# Shaping an antibody Fv against a Sel1 repeat-containing protein

The starting design is an antibody Fv that sits against a mostly helical face of a Sel1 repeat-containing protein from Alphaproteobacteria.

Target sequence: MGRKDTDLTHYVADRLAAAENGKTDAFYDLGLLYSTGQGVDRDYVQAHKWFNLAAINGLHRAAVDRGELARDMNVRDIAKAQRQAREWLARH

Starting design: VH: EVQLVQSGAEVKKPGESLKISCKGSGYTEDDAFLGWVRQMPGKGLEWMGLIWDEWDFYEYSPSFQGQVTISADKSITTAYLQWSSLKASDTAMYYCARLELEDDEMEMSWGQGTLVTVSS VL: DIVMTQTPLSSPVTLGQPASISCRSSQSLYRETKSDFLSWLQQRPGQPPRLLIYENSKRRSGVPDRFSGSGAGTDFTLKISRVEAEDVGVYYCMQLYRAPTTFGGGTKVEIK

Predicted complex (target, then binder):
Amino acid sequence: MGRKDTDLTHYVADRLAAAENGKTDAFYDLGLLYSTGQGVDRDYVQAHKWFNLAAINGLHRAAVDRGELARDMNVRDIAKAQRQAREWLARH
Amino acid sequence: EVQLVQSGAEVKKPGESLKISCKGSGYTEDDAFLGWVRQMPGKGLEWMGLIWDEWDFYEYSPSFQGQVTISADKSITTAYLQWSSLKASDTAMYYCARLELEDDEMEMSWGQGTLVTVSS
Amino acid sequence: DIVMTQTPLSSPVTLGQPASISCRSSQSLYRETKSDFLSWLQQRPGQPPRLLIYENSKRRSGVPDRFSGSGAGTDFTLKISRVEAEDVGVYYCMQLYRAPTTFGGGTKVEIK
Repeated sequence: MGRKDTDLTHYVADRLAAAENGKTDAFYDLGLLYSTGQGVDRDYVQAHKWFNLAAINGLHRAAVDRGELARDMNVRDIAKAQRQAREWLARH
Repeated sequence: EVQLVQSGAEVKKPGESLKISCKGSGYTEDDAFLGWVRQMPGKGLEWMGLIWDEWDFYEYSPSFQGQVTISADKSITTAYLQWSSLKASDTAMYYCARLELEDDEMEMSWGQGTLVTVSS
Repeated sequence: DIVMTQTPLSSPVTLGQPASISCRSSQSLYRETKSDFLSWLQQRPGQPPRLLIYENSKRRSGVPDRFSGSGAGTDFTLKISRVEAEDVGVYYCMQLYRAPTTFGGGTKVEIK
């Protein structure tokens, strides 16, 4: 793994830590990272989950990006992302 | 146990607005979404769009984007389908459907349908 | 959008004989997830649709075992091993693999 990949991996870890503290910007950043596969394997379920959490906290851009992402997702994976977002809120 | 009860049949003129409803009962799970399906007279089923009302997330099929509005009122477990200006081509039966998607399982419930007739 | 193409448009069958309905998707529904790629609905005359088969081959509780689903990838089949009078209606395939959800055009099953 090259240094740039390691730096992105650390950035993802930093955003996950900030998300544990409820930072809306971290939710949105994680949505982008998972949707593009930067520092993590691309995962539309995770991306949708994180955009959901950002959107419900008032970040309109996250709601727009959530909608764009959903066009490339199957309905079961969208339902899974919604459930995971709910489970996140129940624990935090 | 799951029941979806739709509002009654409508007879309208072109250019009029309309809002039809789908009231749900008999469920407590959050992993479901509600969709609207059009069936024109003598034709097949067309998915119009869906809502995950817990998240205010709406998805429209492309041919219905901008043509109708899907909304919900969680306080009364009711979803809506709405036209600002009806056309004769909107004459159809409209169904709501609730899908519960868990891991490897699927459940589906349907409303009884709302017949909308739009004529001069 | 994933286009779902059903054949035949109409399937008149003799009571007690088998019926077979084909559904073809414009792209593969058979990916590694194994979930929500294909479902079959039945719409009896004057009634709302109801779910028969989900995930290609799983029968919903209460659906008779004379209904079976099979196939893979882009080609799927619903079979009724012995058609009964109550099986009259229109059958639709439905994909949940990719948004937006889409239906096949329907196949009318009727007694000859």

Binder residues are marked HC (heavy chain) or LC (light chain), and unmarked residues belong to the target. Numbering runs sequentially along each chain. All structures and effects come from computation, with no experimental measurement.

In CDR-H2, HC W52, HC W55 and HC F57 lay their rings against the target's helices. HC D31, HC E54 and LC E55 form salt bridges with target R83, R86 and R76, respectively. Hydrophobic side chains from both chains gather around target V75, while the backbone of CDR-L3 hydrogen-bonds to that of target M73, N74 and V75.

## HC L101->D

What happens when aspartate replaces this CDR-H3 leucine?

Result: Predicted binding is weaker than for the starting design, which is retained. The leucine rests against target V75, R76 and A79, whereas the aspartate cannot be placed reliably. Losing a nonpolar contact surface is a plausible cause.

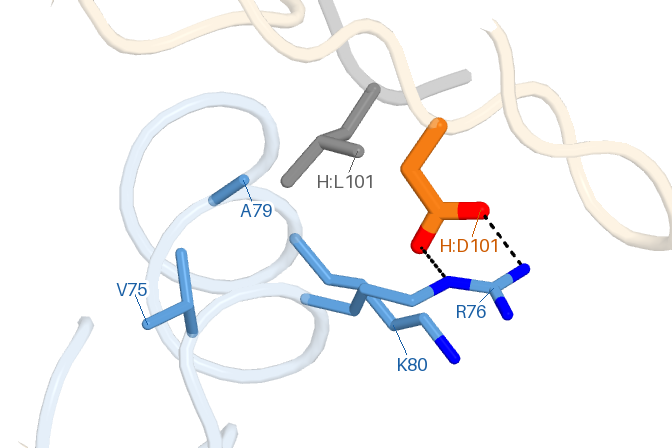
HC L101->D is shown with the old side chain in gray, the new one in orange and target V75, R76, A79 and K80 in blue. Each close-up shows one of several predicted models, with close polar atoms joined by dashes; the text goes by what most predictions agree on, which may be fewer bonds.

## LC A99->L

How does the design respond to a larger hydrophobic side chain in CDR-L3?

Result: Predicted binding is much stronger, and the replacement is carried forward. The alanine makes a backbone hydrogen bond with target M73. Leucine gives this up and reaches V75 and I78, probably covering a hydrophobic patch that a methyl group cannot. Nearby, HC F33 gains contact with I78 and A79, and HC W52 trades V75 and I78 for R83.

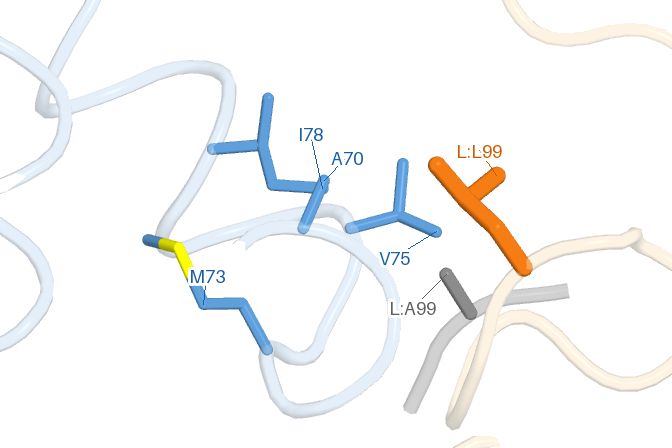
LC A99->L appears beside target A70, M73, V75 and I78.

## HC F57->L

With LC L99 in place, what does exchanging this CDR-H2 ring for leucine do?

Result: The predicted effect is strongly negative, so phenylalanine stays. In the best design so far, its ring touches target H48, R66, A70 and I78, but leucine keeps only R66. Hydrophobicity alone seems insufficient without the ring's reach and flat face.

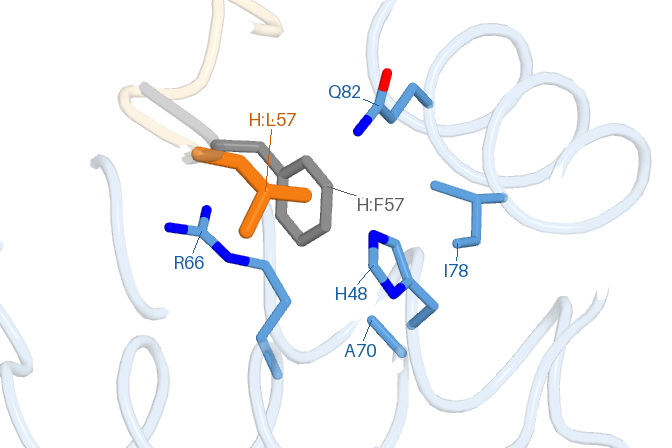
HC F57->L is drawn with target H48, R66, A70, I78 and Q82.

## LC Y97->Q

How does glutamine compare with tyrosine at this CDR-L3 position?

Result: Predicted binding is essentially unchanged, and tyrosine is kept. It only grazes target M73, N74 and V75, and glutamine brushes the first two, so neither side chain appears to contribute much. HC F33 loses its contacts with I78 and A79 at no evident cost.

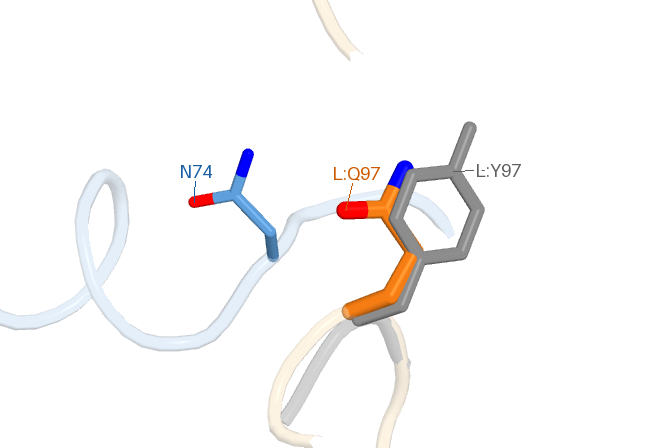
LC Y97->Q is shown next to target N74.

## HC W55->L

What follows when this CDR-H2 tryptophan becomes leucine?

Result: The two designs are about level by the score, and the replacement is not adopted. Tryptophan contacts target N52, L53, I56, Q82, A85, R86 and L89. Leucine retains N52, I56, Q82 and the backbone hydrogen bond to R66, while HC F57 picks up Q82. The retained contacts may be the ones that matter most.

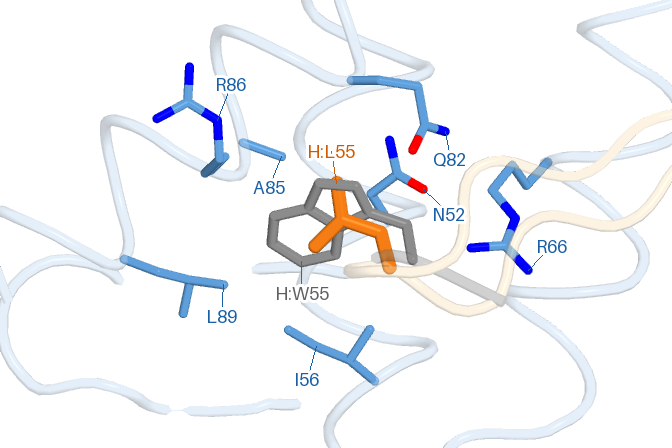
HC W55->L is shown among target N52, I56, R66, Q82, A85, R86 and L89.

## HC F57->Y

What is the effect of adding a hydroxyl to this CDR-H2 ring?

Result: Predicted binding is reduced, and phenylalanine remains. Tyrosine still meets target H48 and R66 but loses A70 and I78. Its polar tip may be hard to accommodate, shifting the ring off those nonpolar residues. It preserves more of the original contact than leucine does, consistent with its smaller penalty.

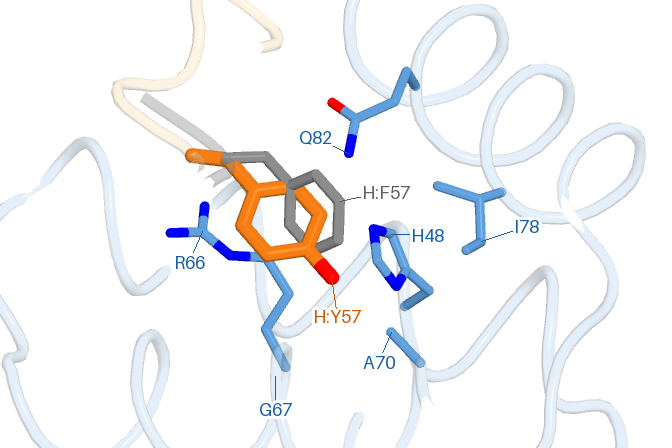
HC F57->Y appears with target H48, R66, G67, A70, I78 and Q82.

## LC R98->D

What does reversing this charge in CDR-L3 do?

Result: The design is far inferior by the score, so arginine is retained. It lies along target D72 and M73 and hydrogen-bonds to the D72 backbone. Aspartate makes only glancing contact with M73, N74 and V75. The short acid cannot donate that hydrogen bond from its side chain, and it may also be repelled by D72.

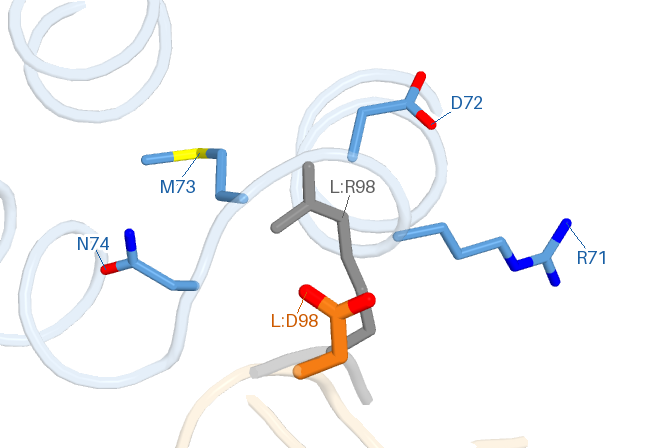
LC R98->D is drawn beside target R71, D72, M73 and N74.

## HC L101->Q

How does a neutral polar side chain fare in place of the CDR-H3 leucine?

Result: Predicted binding is weaker, and leucine stays. Glutamine maintains contact with target R76 and A79 but loses V75, along with the backbone hydrogen bond to R83 that leucine makes in the best design so far. An amide is probably a poorer partner for this partly nonpolar surface.

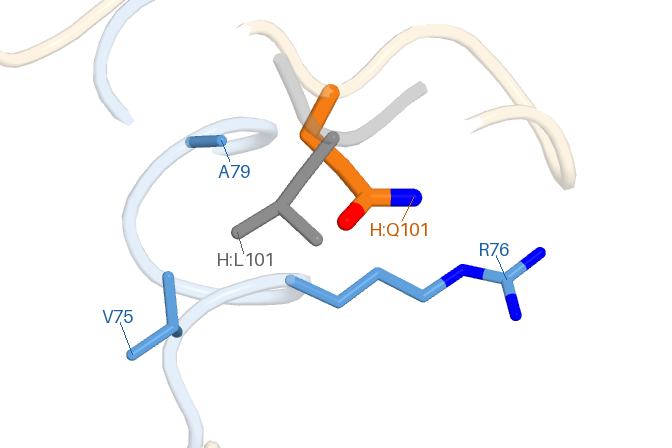
HC L101->Q is shown with target V75, R76 and A79.

## HC L101->D alongside LC L99

What does aspartate do at this position now that LC L99 is present?

Result: Predicted binding is greatly reduced, and the replacement is dropped. Aspartate forms a salt bridge with target R76 and keeps the backbone bond to R83, but it loses leucine's contacts with V75 and A79. The salt bridge from HC D31 to R86 also disappears. A new charge pair apparently cannot make up for these losses.

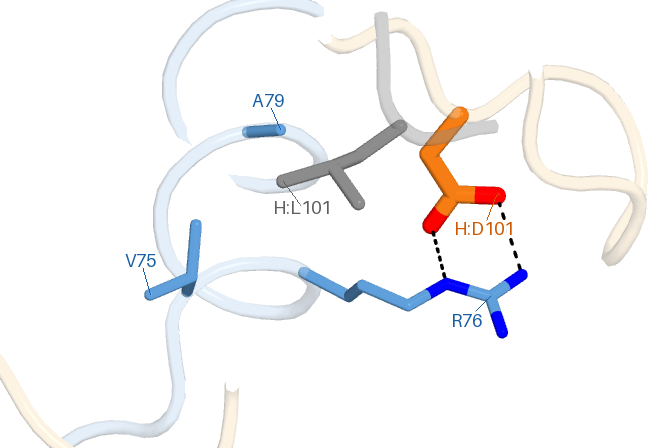
HC L101->D appears against target V75, R76 and A79.

## HC W52->D

What happens when a small acid takes the place of this CDR-H2 tryptophan?

Result: The predicted effect is roughly neutral, and tryptophan is kept. Its ring lies against target A79, Q82 and R83, whereas aspartate scarcely reaches Q82. Neighbors may compensate: HC F33 gains Q82, and HC L101 gains K80 and R83 while losing V75.

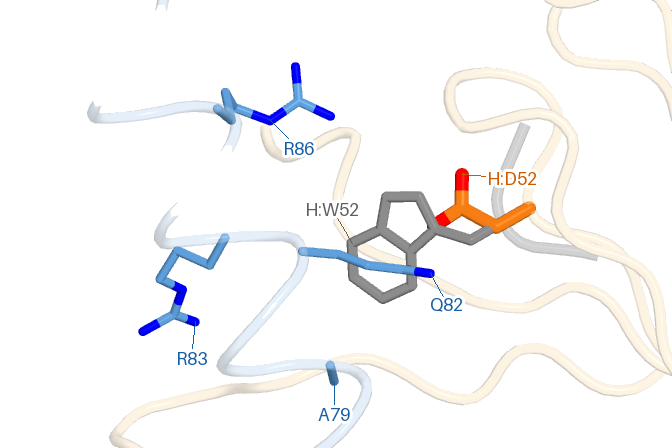
HC W52->D is drawn with target A79, Q82, R83 and R86.

## HC W55->F

How does phenylalanine compare with tryptophan at this CDR-H2 site?

Result: Predicted binding is improved, and the replacement joins LC L99 in the best design so far. Phenylalanine holds target N52, I56, Q82, A85, R86 and L89 and the backbone bond to R66. It gives up L53 and a hydrogen bond to the Q82 backbone. No new contact explains the gain. Perhaps the smaller ring fits more easily while still reaching A85, R86 and L89, which leucine misses.

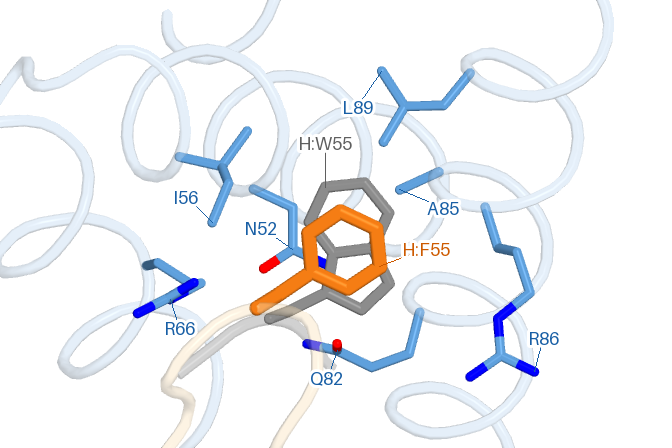
HC W55->F is shown among target N52, I56, R66, Q82, A85, R86 and L89.

## HC F57->L alongside HC F55

How does leucine fare here with HC F55 in the same loop?

Result: Predicted binding is much weaker, so HC F57 remains. Leucine again touches only target R66, losing H48, A70 and I78. HC W52 gains I78, but the large penalty in both backgrounds suggests that this cannot substitute for the missing ring.

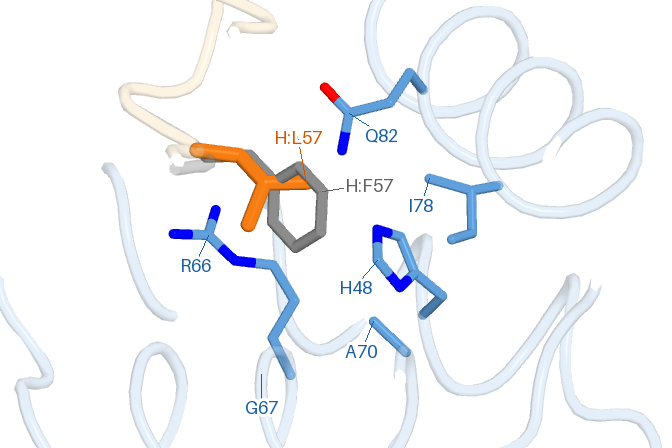
HC F57->L appears with target H48, R66, G67, A70, I78 and Q82.

## HC D56->G

What comes of removing the side chain between the two CDR-H2 phenylalanines?

Result: Predicted binding is about the same, and aspartate stays. Both residues hydrogen-bond to target R66 through their backbone, which probably explains why the side chain is dispensable.

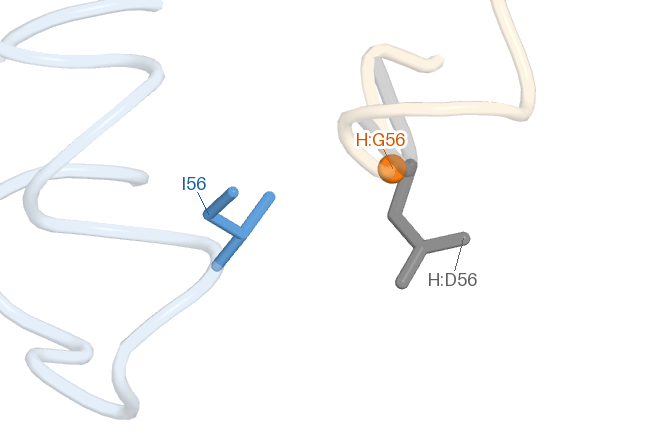
HC D56->G is shown near target I56.

## LC R31->H

What does histidine do in place of this CDR-L1 arginine?

Result: The design is comparable by the score, and the replacement is not carried forward. Arginine sits near the like charge of target R76, while histidine avoids that pairing and hydrogen-bonds to N74. Elsewhere, HC E29 loses a salt bridge with R86, which may offset any local benefit.

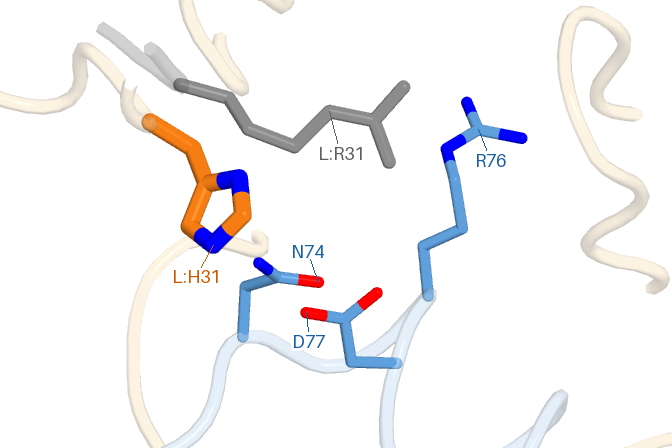
LC R31->H is drawn beside target N74, R76 and D77.

## HC D30->E

What happens when this CDR-H1 acid is lengthened by one carbon?

Result: Predicted binding is effectively unchanged, so aspartate is retained. Its backbone hydrogen-bonds to target R86, whereas glutamate finds no lasting contact. Salt bridges from HC E29 to R86 and from HC D31 to R83 also go. The contacts do not explain why these losses cost so little.

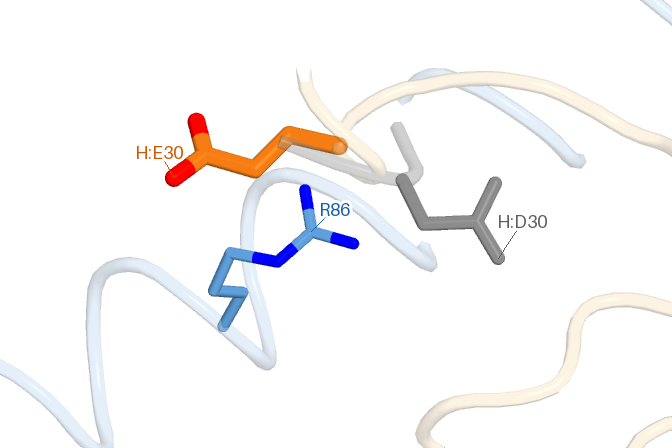
HC D30->E appears with target R86.

## Which design is best overall?

The design combining LC A99->L and HC W55->F has much stronger predicted binding than the start, with moderate confidence in its modelled interface.

Final design: VH: EVQLVQSGAEVKKPGESLKISCKGSGYTEDDAFLGWVRQMPGKGLEWMGLIWDEFDFYEYSPSFQGQVTISADKSITTAYLQWSSLKASDTAMYYCARLELEDDEMEMSWGQGTLVTVSS VL: DIVMTQTPLSSPVTLGQPASISCRSSQSLYRETKSDFLSWLQQRPGQPPRLLIYENSKRRSGVPDRFSGSGAGTDFTLKISRVEAEDVGVYYCMQLYRLPTTFGGGTKVEIK

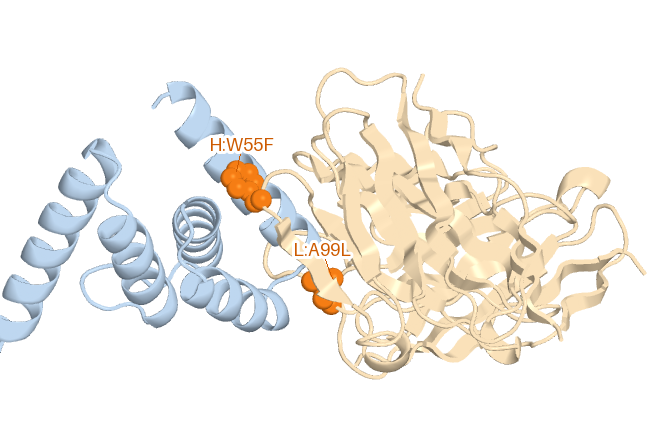
The whole final complex shows the target in pale blue, the binder in pale orange and the side chains from LC A99->L and HC W55->F as orange spheres.

## What does this target want from a binder?

The predictions favor nonpolar cover over target V75, I78 and A79, with leucines at LC 99 and HC 101. They also favor phenylalanine at HC 57, spanning target H48, R66, A70 and I78, and at HC 55, where it outperforms both tryptophan and leucine. At LC 98, they prefer arginine reaching the backbone of target D72.

Around this core, binder acids pair with target R76, R83 and R86 in the model, though some of those salt bridges come and go with little effect. HC 30, HC 52, HC 56, LC 31 and LC 97 each tolerate the one replacement tried, without a predicted gain.

The predictions argue against aspartate or glutamine at HC 101, leucine or tyrosine at HC 57, and aspartate at LC 98. Even on this arginine-rich surface, they favor keeping a well-fitted hydrophobic side chain at HC 101 over trading it for a salt bridge.